Side-chain replacements in a minibinder against a peptidase M24 domain-containing protein

Target sequence, from an Atribacteria bacterium: MVVTCAERYGLIVNLSRLVHFGEIAEELMDKLRAVAKVDASFITNTRPGKKVVDIFQEGIRTYGEVGYPGEWKLHHQGGATGYEARDYIATSKINEVVQPNQAFAWNPSIKGVKSEDTIIVNETENEIITDDPEWPKVEVEYNGEKISRPGILVEG

Starting binder sequence, 63 residues: GREVRAGDYVIEALPDRTLVIRLRDLRPSDRVRVSVYGADDRLIQSAEPTAARPVVTVDVRRQ

A model of the two together, with the target as the first chain:
């Protein structure tokens, strides 16, 4: 089950949360960890001065690394959100550079799972402004760094 | 700036397969859309909660 929430006036923020009823198959958990690692690659690389196309292409490479090399073609991967440009979606042709204080919402997807939060690109670090500390988390490793992403809320 | 955080909402999954999505501390100027999709990516329900009606309840059928 996929839950996608919320646009807000002034600053557009996006997030997605997953809820599952019943037992989770191991395959679903493997997909979740895979998509979470793709999301971690996007978030980690979204820093001031980085070309959005390079961030996008690293995410595509990461899809291949986690065993789903074609899955990126089935859904857009996200991009900038905010109040100067309504939305742009990262593509192989995007000609944008990440700016300080810009908002991004990446939303990589593998069939049945998705990972999406909104970040603010602060000068020294990224802030995940849609995080819920009480939501179940999955931990992944990207470039030697452990990164937490939203997991699946399980009922039953 | 205004704070927009995950702590602004709560999602509860109930044994009867009902989702209750509560938006906290909505301002009259906030515009919120909640969309709930099934595992096949089919839209089950979309709603625009407000400060006066901050709760979305979704009956999620088995897919």
């Amino acid at each position: 089950m996929v839950v996608t929430c919320a646009e807000r006036y002034g600053l557009i923020v996006n997030l997605s949360r997953l809820v599952h009823f019943g037992e989770i198959a191991e395959e679903l958990m493997d997909k979740l960890r895979a998509v979470a690692k793709v999301d971690a690659s996007f978030i980690t690389n979204t820093r001031p001065g980085k070309k959005v196309v390079d961030i996008f292409q690293e995410g595509i490479r990461t899809y291949g690394e986690v065993g789903y090399p074609g899955e990126w073609k089935l859904h857009h991967q996200g991009g900038a959100t905010g109040y100067e440009a309504r939305d742009y979606i990262a593509t192989s042709k995007i000609n944008e550079v990440v700016q300080p204080n810009q908002a991004f919402a990446w939303n990589p997807s593998i069939k049945g799972v998705k990972s999406e939060d909104t970040i603010i690109v602060n000068e020294t670090e990224n802030e995940i402004i849609t995080d819920d500390p009480e939501w179940p988390k999955v931990e992944v490793e990207y470039n030697g760094e452990k990164i937490s992403r939203p997991g699946i809320l399980v009922e039953g | 700036g205004r704070e927009v955080r995950a702590g602004d909402y709560v999602i509860e999954a109930l044994p009867d397969r009902t989702l209750v999505i509560r938006l906290r501390d909505l301002r009259p100027s906030d515009r919120v859309r909640v969309s709930v999709y099934g595992a096949d990516d089919r839209l089950i329900q979309s709603a625009e909660p407000t400060a006066a009606r901050p709760v979305v309840t979704v009956d999620v059928r088995r897919q």

The site consisted largely of target β-strands and adjoining loops. In the starting model, binder Tyr9, Ile11, Ala13 and Leu19 covered a mostly nonpolar surface that included target Leu15, Val19, Phe21 and Trp135. Binder Asp8 and Asp30 formed salt bridges with target Arg8. Structures and outcomes alike were computed, and no affinity was measured. Each step altered the working design, meaning the best so far, and was compared with it. All replacements were in the binder.

Step 1. With I21N and A39G, the predicted complex seemed just as tightly bound. In strand 3, Ile21 had made no lasting contact, and Asn21 only grazed target Val2. Loop position 39 brushed target Gly112 as either alanine or glycine. The hydrogen bond from binder Tyr9 shifted from target Arg17 to Thr4. Neither replacement was kept.

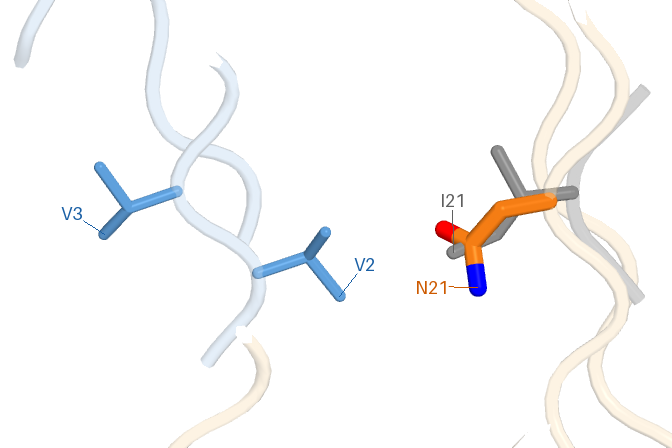
I21N near target Val2 and Val3, with the old side chain gray, the new one orange and target residues blue. Only one of the repeated predictions is pictured each time, with dashes for its possible hydrogen bonds; only those that persist from model to model count as bonds in the text.

Step 2. The predicted effect of L19S with S35R was to reduce binding greatly. Leu19, in strand 3, had packed against target Val19 and Phe21, while Ser35, in strand 4, had only skimmed target Val3. The variant could not be placed reliably on the target. Exchanging leucine for a small polar residue plausibly removed hydrophobic packing, but Arg35 could also have been responsible. Both were discarded.

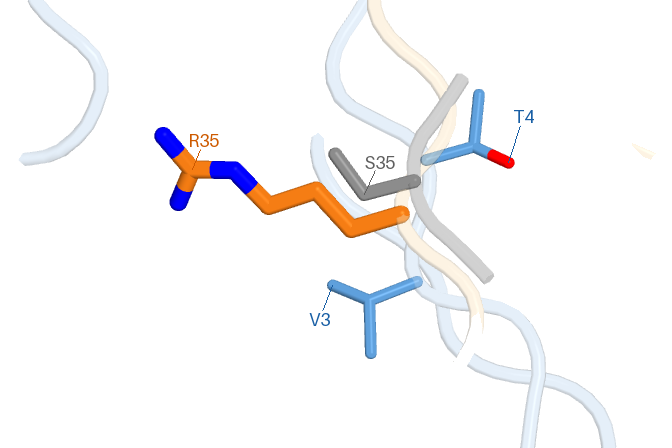
S35R beside target Val3 and Thr4.

Step 3. The binder with S35W was predicted to match the working design. Trp35 packed against target Val3 and Cys5, far more contact than serine had made, and its backbone hydrogen-bonded to that of target Val3. There was evidently room for a large ring, but the added contact brought no net benefit, and Ser35 was retained.

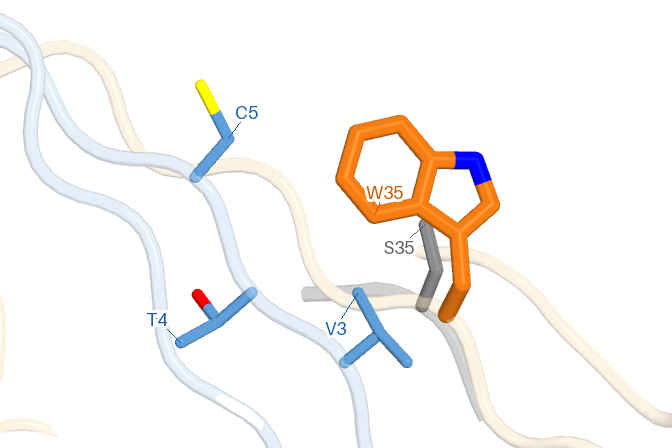
S35W with target Val3, Thr4 and Cys5.

Step 4. In the model, Y9F appeared to leave the binder better at binding the target. Tyr9, in strand 2, had packed against target Leu15 and hydrogen-bonded to target Arg17. Phe9 kept the packing and gave up the bond. A hydroxyl must shed water to enter an interface, and this bond may not have repaid that cost, leaving a plain ring better suited to the leucine. Y9F entered the working design.

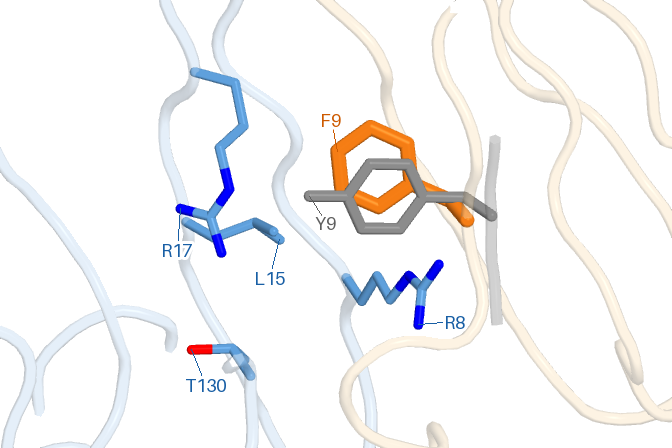
Y9F among target Arg8, Leu15, Arg17 and Thr130.

Step 5. With P15D and V34I, the modelled complex seemed far more loosely bound. Pro15, in a loop, had rested on target Glu155. Asp15 lost that contact and only grazed target Phe21, on which binder Arg17 no longer packed. In strand 4, Ile34 brushed target Val2, Val3 and Thr4, where valine had made no consistent contact. A more flexible loop and an acid near a glutamate could explain the loss, although the effect of Ile34 was not separated. Neither was kept.

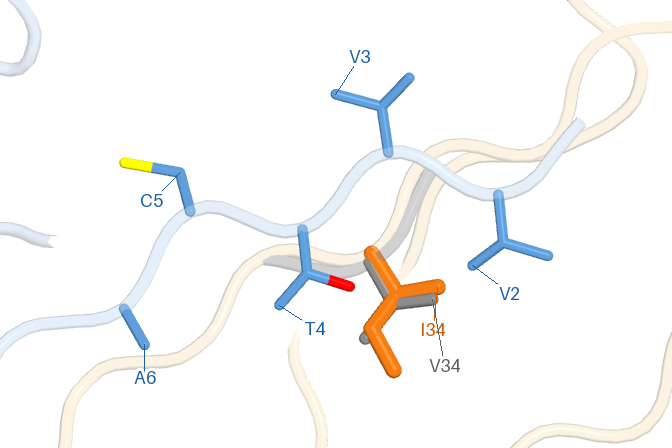
V34I alongside target residues Val2 to Ala6.

Step 6. I11Q with G38A was predicted to reduce binding sharply. Ile11, in strand 2, had packed against target Trp135, whereas Gln11 made only glancing contact with target Val19 and Leu153. Loop residue Ala38 lost the light touch of glycine on target Met1. A polar amide probably suited the nonpolar patch poorly, but losing a flexible glycine may also have mattered. The pair was discarded.

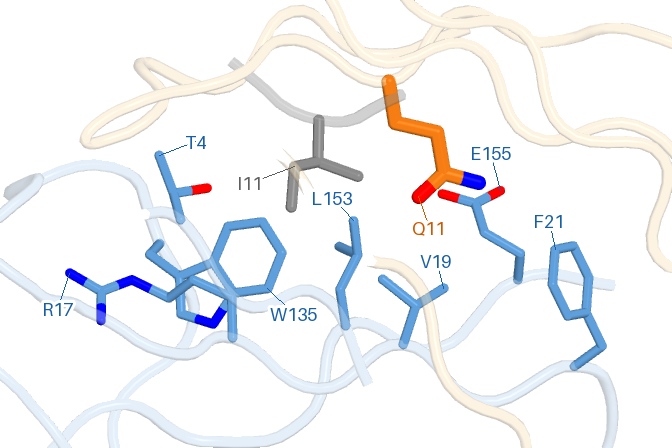
I11Q with surrounding target residues, including Val19, Trp135 and Leu153.

Step 7. The binder with R17K was expected to perform about as well as the working design. Lys17, in strand 3, lay against target Phe21 as arginine had, and binder Val34 gained packing on target Thr4. Both basic side chains offer a long aliphatic stem to an aromatic ring, which may explain their equivalence. Arg17 was retained.

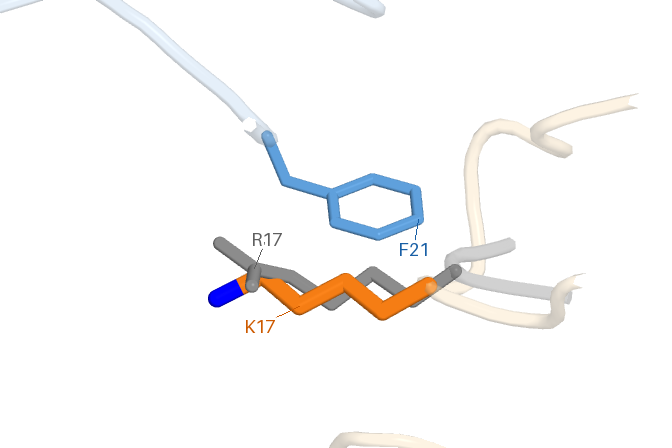
R17K next to target Phe21.

Step 8. In the model, R2H with A39V appeared to leave the binder worse at binding the target. Position 2, in strand 1, had no persistent target contact as arginine or histidine. Val39 packed against target Met1, whereas alanine had brushed target Gly112. These contacts did not explain the decline, and neither replacement was kept.

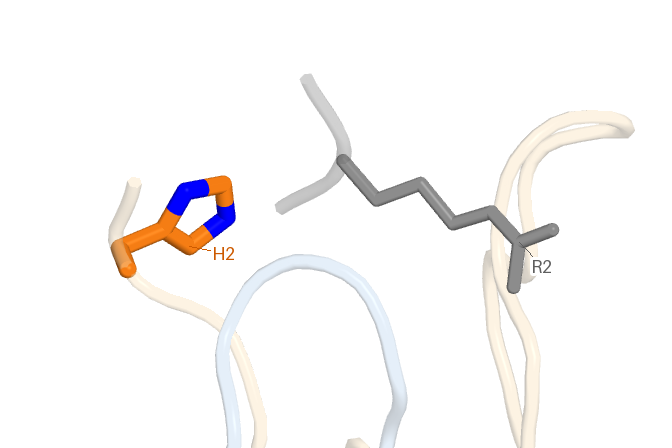
R2H, with the old binder superimposed on the new pose and no target residue close enough to draw.

Step 9. With R17I, the predicted complex seemed much more loosely bound. Arg17 had packed against target Phe21, but the isoleucine variant had no dependable binding pose. Since lysine had been tolerated, a shorter, β-branched side chain may have lacked the reach or flexibility to lie along the ring. Hydrophobicity alone did not appear to suffice, and Arg17 stayed.

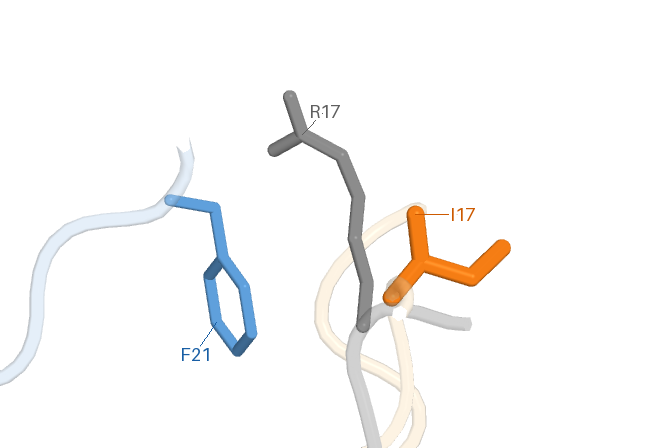
R17I with target Phe21.

Step 10. E3I did essentially nothing to predicted binding. Neither glutamate nor isoleucine at this strand 1 position engaged the target. Elsewhere, binder Arg27 gained a hydrogen bond to target Tyr9 and binder Tyr37 packed against target Met1, without net benefit. Glu3 was retained.

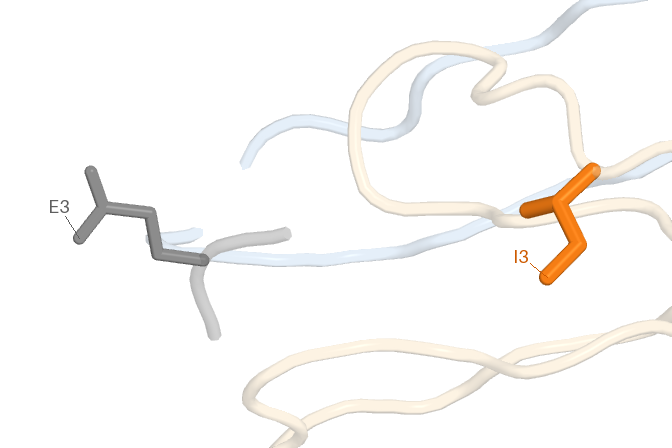
E3I, with the old binder overlaid on the new pose and no target residue within drawing range.

Step 11. The binder with V4D and R17E was predicted to match the working design. In strand 1, Val4 had by then only skimmed target Arg8, Leu11 and Val13, while Asp4 packed against a different patch, target Trp135 and Leu153. Glu17 still lay on target Phe21. This suggested that a flexible, unbranched stem mattered more at position 17 than positive charge, although the two replacements could have offset each other. Neither was kept.

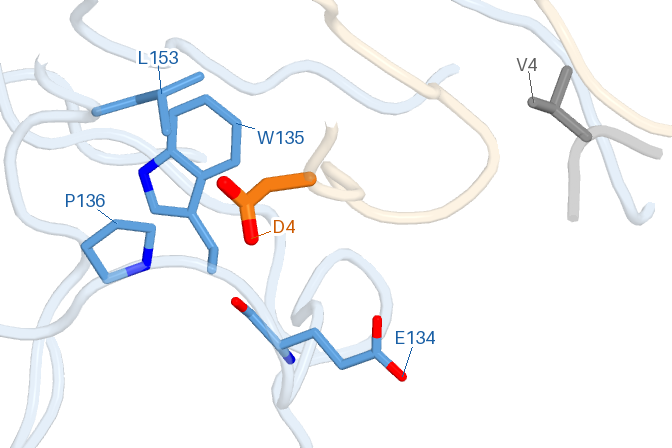
V4D near target Glu134, Trp135, Pro136 and Leu153, with the old binder superimposed on the new pose.

Step 12. In the model, V34K appeared to leave the binder worse at binding the target. Lys34 packed against and hydrogen-bonded to target Thr4, where valine had lacked a stable contact. The cost may have come from partly burying a charge, or from losing a residue that favors β-structure. Val34 was retained.

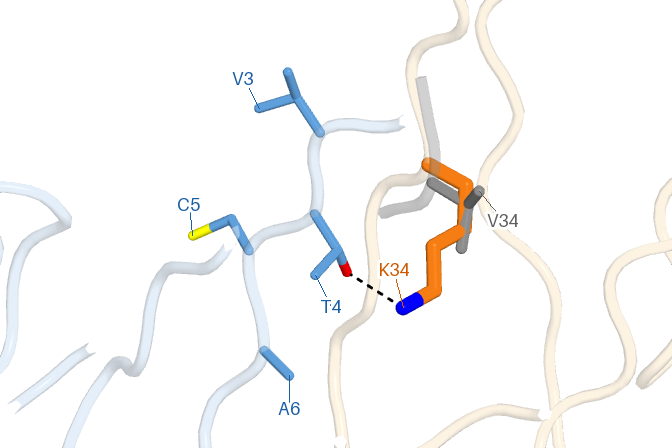
V34K alongside target Val3, Thr4, Cys5 and Ala6.

Step 13. With V4A and A39S, the predicted complex seemed more tightly bound. Ala4 exchanged the weak contacts of valine for packing against target Trp135 and Leu153, while Ser39 brushed target Gly112 as alanine had. Binder Arg2 now packed against target Leu153 and Val154 and hydrogen-bonded to the latter's backbone. A small, uncharged residue may have let strand 1 settle on this nonpolar patch, which Asp4 had reached without a gain. A contribution from Ser39 could not be excluded, and both entered the working design.

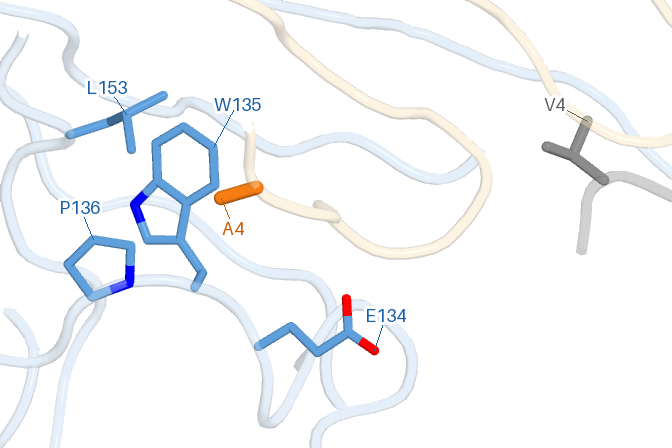
V4A near target Glu134, Trp135, Pro136 and Leu153, with the old binder overlaid on the new pose.

Step 14. I11A had essentially no effect on predicted binding. Ala11 kept the contact with target Trp135 but lost that with target Val2, and binder Leu19 came off target Phe21. New contacts may have compensated, including a backbone hydrogen bond between binder Arg5 and target Trp135. Bulk thus seemed dispensable here, which suggested that the loss in step 6 arose from glutamine's polarity or from G38A. Ile11 was retained.

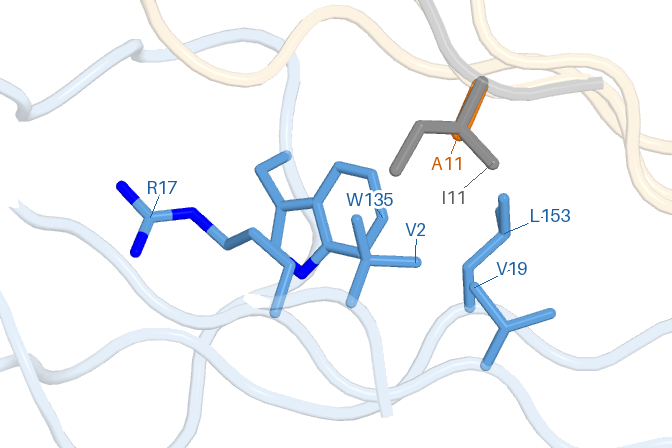
I11A among target Val2, Arg17, Val19, Trp135 and Leu153.

Step 15. The binder with R17K, now in the presence of Ala4 and Ser39, was again predicted to match the working design. Lysine preserved the packing on target Phe21, consistent with a contact made through the stem. Arg17 stayed.

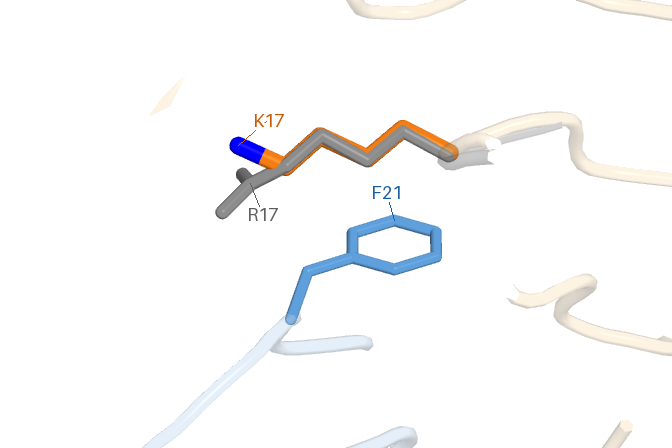
R17K beside target Phe21.

Step 16. In the model, L14F with L23Y appeared to leave the binder better at binding the target. Phe14, in strand 2, only grazed target Phe21 and Glu155, as leucine had. Tyr23, in strand 3, brushed target Thr4, where leucine had made no regular contact. Binder Asp8 gained packing on target Arg8, while binder Arg2 lost its packing on target Val154. These small changes did not clearly explain the gain, and neither replacement could be credited alone. Both were kept.

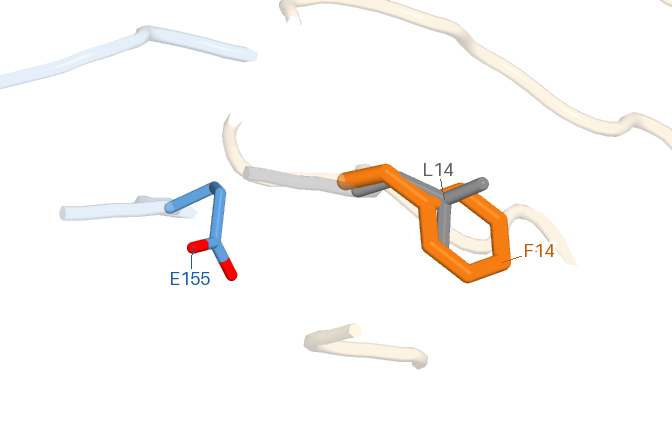
L14F near target Glu155.

The best design overall carried V4A, Y9F, L14F, L23Y and A39S. It had a confidently modelled interface and was predicted to bind far better than the starting binder.

Final binder sequence: GREARAGDFVIEAFPDRTLVIRYRDLRPSDRVRVSVYGSDDRLIQSAEPTAARPVVTVDVRRQ

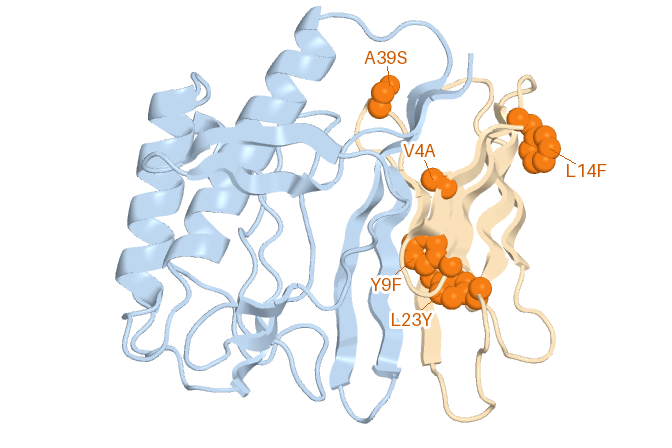
The final complex, with the target pale blue, the binder pale orange and side chains that differ from the start shown as orange spheres.

Overall, the predictions favored nonpolar side chains over the target's hydrophobic surface. Phenylalanine at binder position 9, against target Leu15, was the only gain traceable to a single replacement. The best model also placed a small alanine at position 4 against target Trp135 and Leu153, isoleucine at 11 against Trp135, and leucine at 19 against Val19 and Phe21. Alanine was tolerated at 11, and aromatic residues at 14 and 23 were favored as a pair. Position 17 appeared to need a flexible, unbranched side chain on target Phe21. Around this core, binder strand 4 paired through its backbone with the target strand from Met1 to Glu7. Binder Asp8 and Asp30 formed salt bridges with target Arg8, as did binder Arg5 with target Asp132.

The predictions argued against isoleucine at binder position 17 and lysine at 34. They also disfavored the pairs L19S with S35R, P15D with V34I, I11Q with G38A, and R2H with A39V. The three most damaging pairs each put a polar residue in place of a nonpolar contact, at 19, 15 or 11, suggesting that these positions are best kept nonpolar. An added contact or hydrogen bond was not in itself enough to improve predicted binding.